Interviewer: The target is a biotin carboxyl carrier protein subunit of acetyl-CoA carboxylase from Bacteroidota, and its site mixes hydrophobic side chains with charged ones. How does a nanobody cover the former while satisfying the latter?

The target sequence is: MEIKLNDRMANVELVSRQGRFATLIVDGKTYTIDMVETEKGIYSLLLNGLSYNVEVVEGQEAKSFKVNTYLYSYDIQIIDAEAKYRNRNNASVFANEKNIIAPMPGKVVKILVQDGQAVEPGQTLLIISAMKMDSEYKAKASGTVKHILVKEGDKVDGKQVLILID

The starting nanobody is: QVQLQESGGGLVQAGGSLRLSCAASGTIGRILFMGWYRQAPGKERELVAGISRNGRENYADSVKGRFTISRDNAKNTVYLQMNSLKPEDTAVYYCAVYVTGPYFPYIVYEYWGQGTQVTVSS

Predicted structure:
């Protein structure tokens, strides 16, 4: 089976599956993984003593998927000569690299932007107090503030999405 | 996975009122934001009003003071009370819901309703 993974091609062969354990050949290299679907589209993988949590979401085209991990997202296409004829999705998944996320628990001190405002890389969007220190959170790229999800004075959790940017 | 059911649109005279409802079902993660966008013929879709998980309300300038967003968390339902309606409010109104997954809270899924027509006559 051939797949497109972002900008590269991979050959994948399922060698065996015994319950949670799967053995695959990917580009000639063999992998044995302990894999569990914990919820629909959510997988827990164990490979060589390392744990990976993976989200798999169907894309807009048949045999197209967005695969999300802790650090990185992948666009995957299973290569099929007839895949170009179907349009059948009813959900959208957006890459969210521009969003502003709290890296740790804290408190919102100040919000410096408004919904609908255009922003540029390096522009300070809000200030969070954590561990008795104020930190500025800045736009990563040019974009438009889609929704500000928090208010001044709010407590926030680690990895909480604070601002959606389009 | 997420399904949105919209209701409450229709035809009304200028100065009248409508109440839109959008119920979300089948969510797999945390709802971050629920709200309404609208699109008039020949125009781009624009935000009307919405409410975040933390209760922050957002309104377009053109509807401030006339429209009120509210939420019933037990039913995962958002309501838009539209008062003092004007012909310029005529549009298709779309429910939008933003949701995270349980393992990767920084990944956001966007879901849209099918839209409901609101027509305000002179």

Designer: It starts with CDR1 against target L149 and V161, CDR2 hydrogen bonding around L149 and K151, and a long CDR3 spread over a wider surface. Numbering is sequential along each chain. The structures are modeled, so every effect on binding is a prediction.

Interviewer: The first candidate is S52D, in the binder's CDR2. How does it fare?

Designer: Predicted affinity falls sharply. S52 rests against target L149 and hydrogen bonds to its backbone, whereas the aspartate variant has no reliable placement. A carboxylate cannot donate a hydrogen bond and is costly to bury beside leucine, which may explain it.

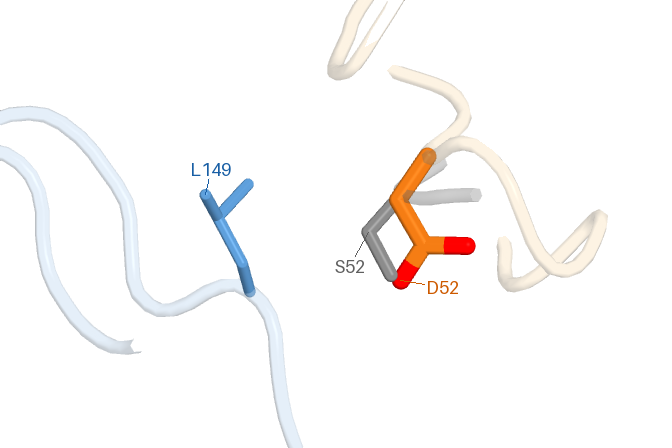
S52D beside target L149, with the old side chain gray, the new one orange and target residues blue. Only one of the repeated predictions is pictured each time, with dashes for its possible hydrogen bonds; the description keeps to bonds found in a majority of the models.

Interviewer: What about Y109Q, in CDR3?

Designer: It is inferior by the score. Here Y109 hydrogen bonds to target E55 and lies against V57 and V93. With glutamine, the binding mode is uncertain. An amide can hydrogen bond, but probably cannot replace the ring's broad surface.

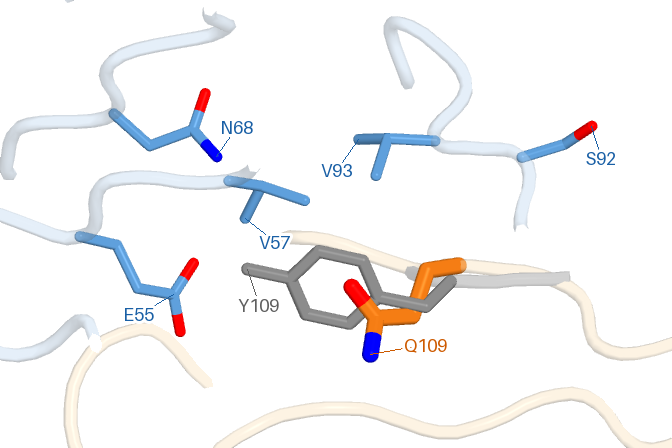
Y109Q laid onto the earlier pose, with target E55, V57 and V93.

Interviewer: And L32M, in CDR1?

Designer: That is predicted to be deleterious. L32 touches target L149 and V161, and the methionine variant cannot be placed with confidence. Both side chains are hydrophobic, so leucine's compact, branched shape may matter.

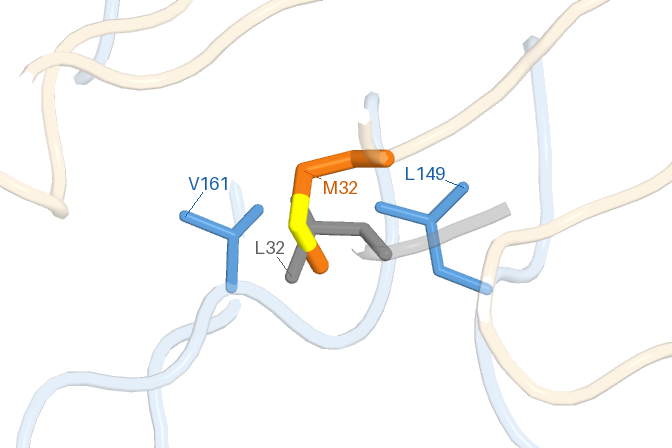
L32M with target L149 and V161.

Interviewer: What does R56L do in CDR2?

Designer: It is far inferior by the score. R56 forms a salt bridge with target D115, hydrogen bonds to the I148 backbone and lies along I148 and K151. Leucine can make neither polar interaction, a likely reason that no dependable pose emerges.

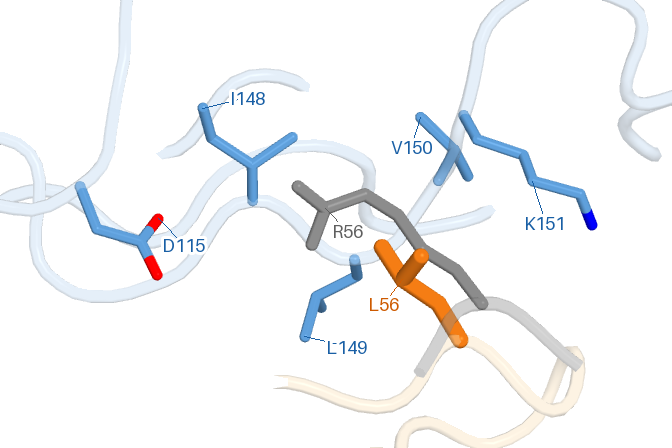
R56L with target D115, I148 and K151.

Interviewer: Back in CDR1, how does L32K compare?

Designer: Predicted affinity falls steeply, again without a trustworthy pose. Lysine would bring a charge to where leucine meets target L149 and V161, presumably adding a burial penalty to the change of shape.

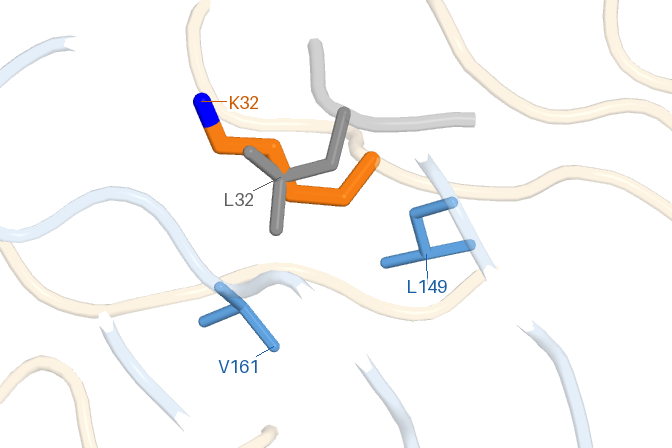
L32K with target L149 and V161.

Interviewer: Next door is F33W. What happens?

Designer: Predicted affinity rises, and this becomes the working design. Tryptophan keeps phenylalanine's contacts with target H147 and L149 and adds a hydrogen bond to H147. Its indole offers both an aromatic face and an NH donor, which plausibly suits a histidine beside a leucine. Binder N58 also switches its hydrogen bond from target D115 to H147.

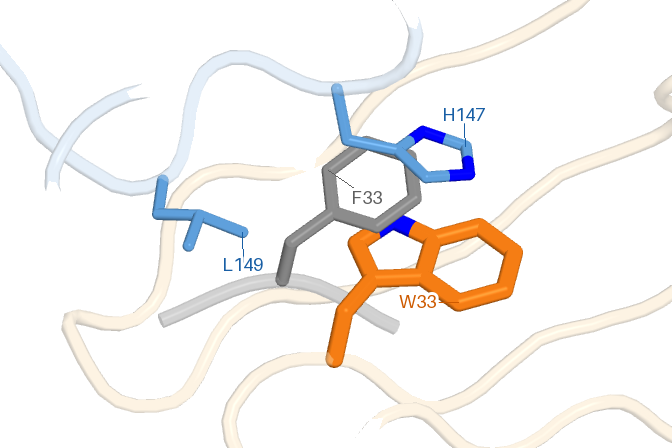
F33W with target H147 and L149.

Interviewer: With W33 in place, what of G101A in CDR3?

Designer: It is predicted to be neutral, so glycine stays. G101 only grazes target E82, and alanine only grazes E55. Nearby contacts rearrange: binder Y106, for example, leaves target I101 and hydrogen bonds to the T69 backbone. Position 101 of the binder seems to contribute little directly.

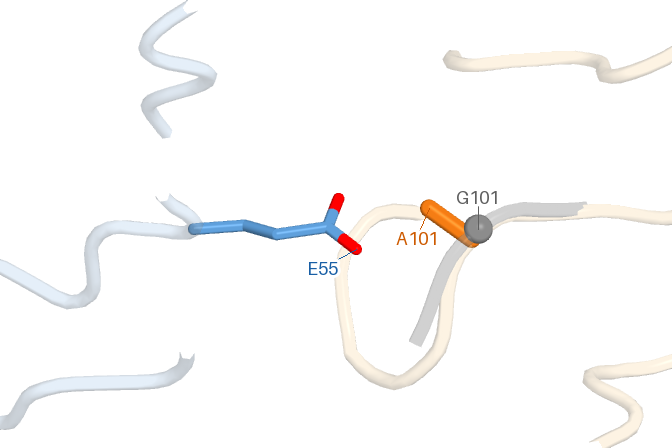
G101A near target E55, with the old binder laid onto the new pose.

Interviewer: How about Y109K?

Designer: The candidate is inferior by the score. In the current working design, Y109 sits differently than at the start, hydrogen bonding to target E82 and resting against Y85, R86, A91 and V93. Lysine instead forms a salt bridge with E55, and the binder shifts. The ion pair apparently does not repay the lost ring contacts.

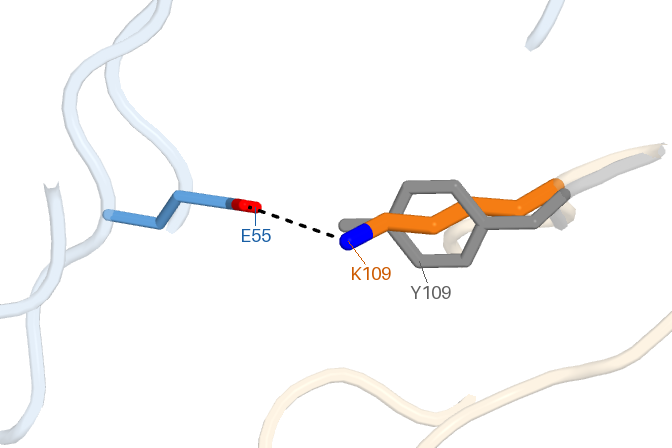
Y109K with target E55, the old binder laid onto the new pose.

Interviewer: And P102L, in the same loop?

Designer: Predicted affinity falls. P102 lies against target Y85, whereas leucine touches E39 and makes a backbone hydrogen bond to E55. Binder V108 gains a backbone hydrogen bond to target N96, but S52 loses its bond to L149. Proline's rigidity may help hold the loop in position.

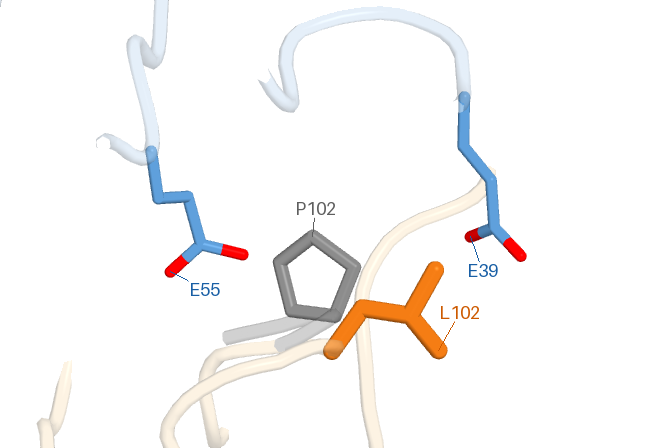
P102L with target E39 and E55, the old binder laid onto the new pose.

Interviewer: What is the result for Y109I?

Designer: The substitution is predicted to be deleterious. Isoleucine contacts target V57 and K66 in place of tyrosine's partners around E82 and Y85, while binder Q1 picks up contacts near E58. Hydrophobicity alone seems insufficient here.

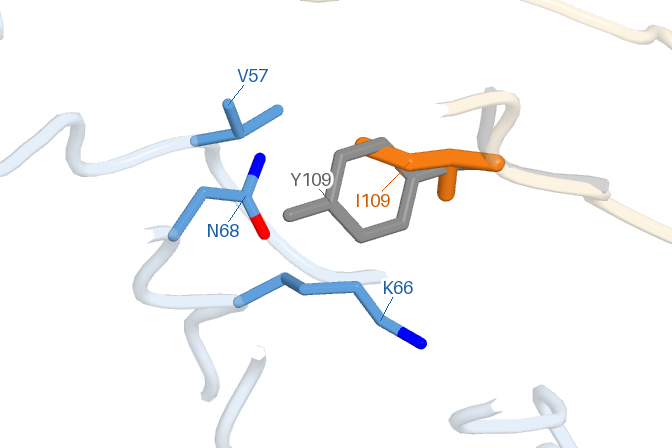
Y109I with target V57 and K66, the old binder laid onto the new pose.

Interviewer: Then comes F104I, also in CDR3.

Designer: It is superior by the score and joins W33 in the working design. F104 rests against target E82; isoleucine keeps that contact and adds a hydrogen bond to E82 through its own backbone. The side chain cannot make that bond, so its smaller, branched shape may help by letting the main chain settle closer.

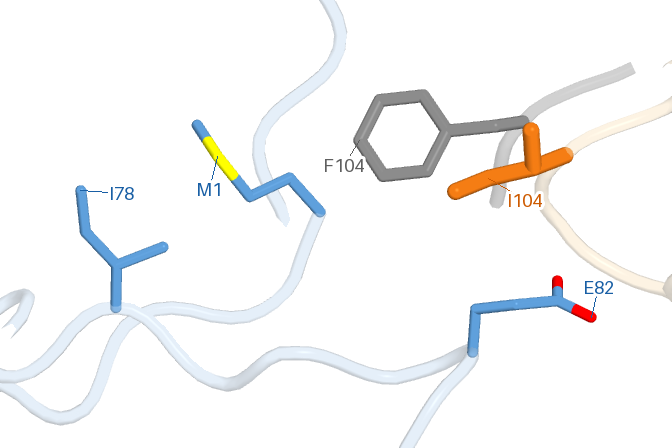
F104I with target M1, I78 and E82.

Interviewer: What does N54S do in CDR2?

Designer: This one is predicted to be beneficial, and it is carried forward too. N54 hydrogen bonds to target D154 and, through its backbone, to K151. Serine keeps the K151 bond and trades D154 for the L149 backbone. The shorter side chain probably fits closer to the target's main chain, which seems to outweigh binder Y111 losing contact with target A91.

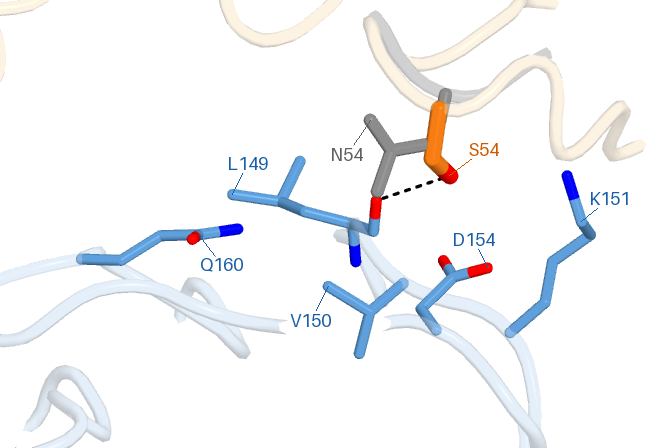
N54S with target L149, K151 and D154.

Interviewer: On that background, how does L32F fare?

Designer: Predicted affinity falls a long way. Phenylalanine touches target L149, as leucine does, but the surroundings change. Despite some new contacts, binder W33 loses its hydrogen bond to target H147, Y37 stops packing against H147, and V108 loses a backbone bond to N96. The ring may disturb its neighbors; together with methionine and lysine, it suggests a space shaped for leucine.

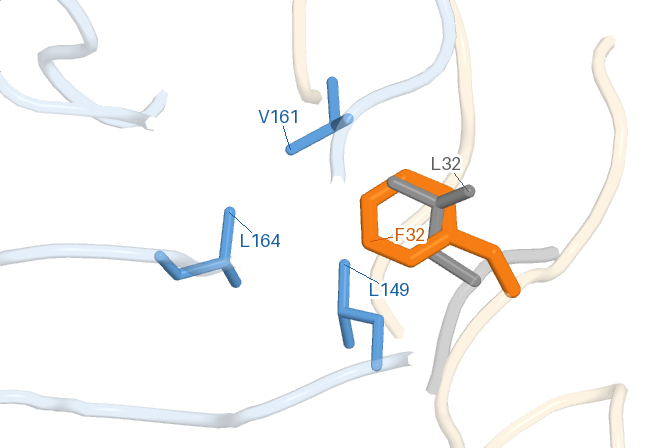
L32F with target L149, V161 and L164.

Interviewer: What happens when Y109Q is made on this working design?

Designer: It is far inferior by the score. Tyrosine's hydrogen bond to target E82 and its contacts with Y85, R86, A91 and V93 give way to a contact with K66. The pose moves, and binder P102 and Y103 leave target Y85 and A81. Tyrosine probably anchors CDR3 on this helix.

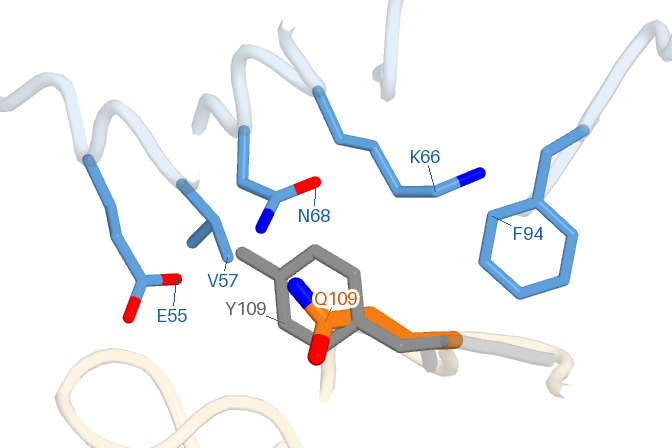
Y109Q with target E55, V57 and K66, the old binder laid onto the new pose.

Interviewer: And P102I?

Designer: It is predicted to be strongly deleterious. Proline's contact with target Y85 disappears, and isoleucine finds no lasting partner. Binder Y103 and I104 both lose their backbone hydrogen bonds to E82. As with leucine, the likely cause is losing proline's hold on the loop shape.

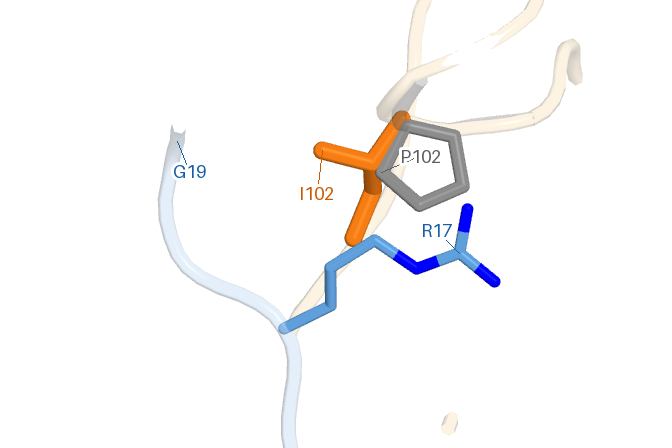
P102I with target R17 and G19, the old binder laid onto the new pose.

Interviewer: Which design comes out best overall?

Designer: The one carrying F33W, F104I and N54S. It is far superior to the start by the score, and its interface is predicted with confidence.

Its sequence is: QVQLQESGGGLVQAGGSLRLSCAASGTIGRILWMGWYRQAPGKERELVAGISRSGRENYADSVKGRFTISRDNAKNTVYLQMNSLKPEDTAVYYCAVYVTGPYIPYIVYEYWGQGTQVTVSS

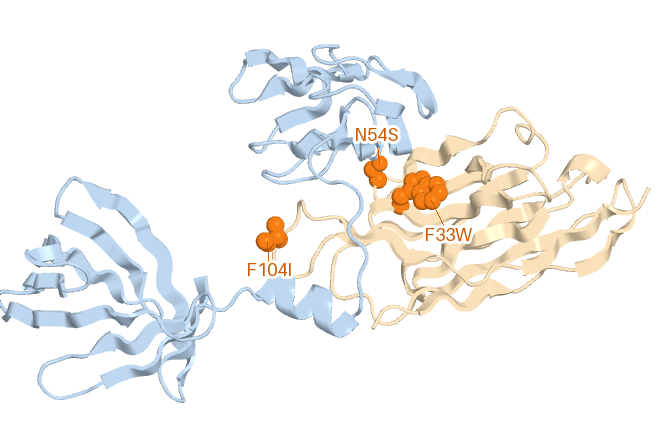
The final complex, with the target pale blue, the binder pale orange and side chains that differ from the start as orange spheres.

Interviewer: So what does this target want from a binder?

Designer: The predictions favor a close fit in two regions. Around target H147 to K151, they favor leucine at binder position 32, an aromatic hydrogen bond donor at 33, small hydroxyl side chains at 52 and 54, and arginine at 56 to reach target D115.

At the helix bearing target E82 and Y85, they favor proline at binder position 102, isoleucine over phenylalanine at 104, and tyrosine at 109 for both its ring and its hydroxyl. Binder V108 and E110 add backbone pairing with target F94 and S92, though neither was varied.

They disfavor charge at binder positions 32 and 52, a reshaped hydrophobe at 32, removing the polar head of R56, and replacing P102 or Y109, even when the replacement finds new contacts elsewhere.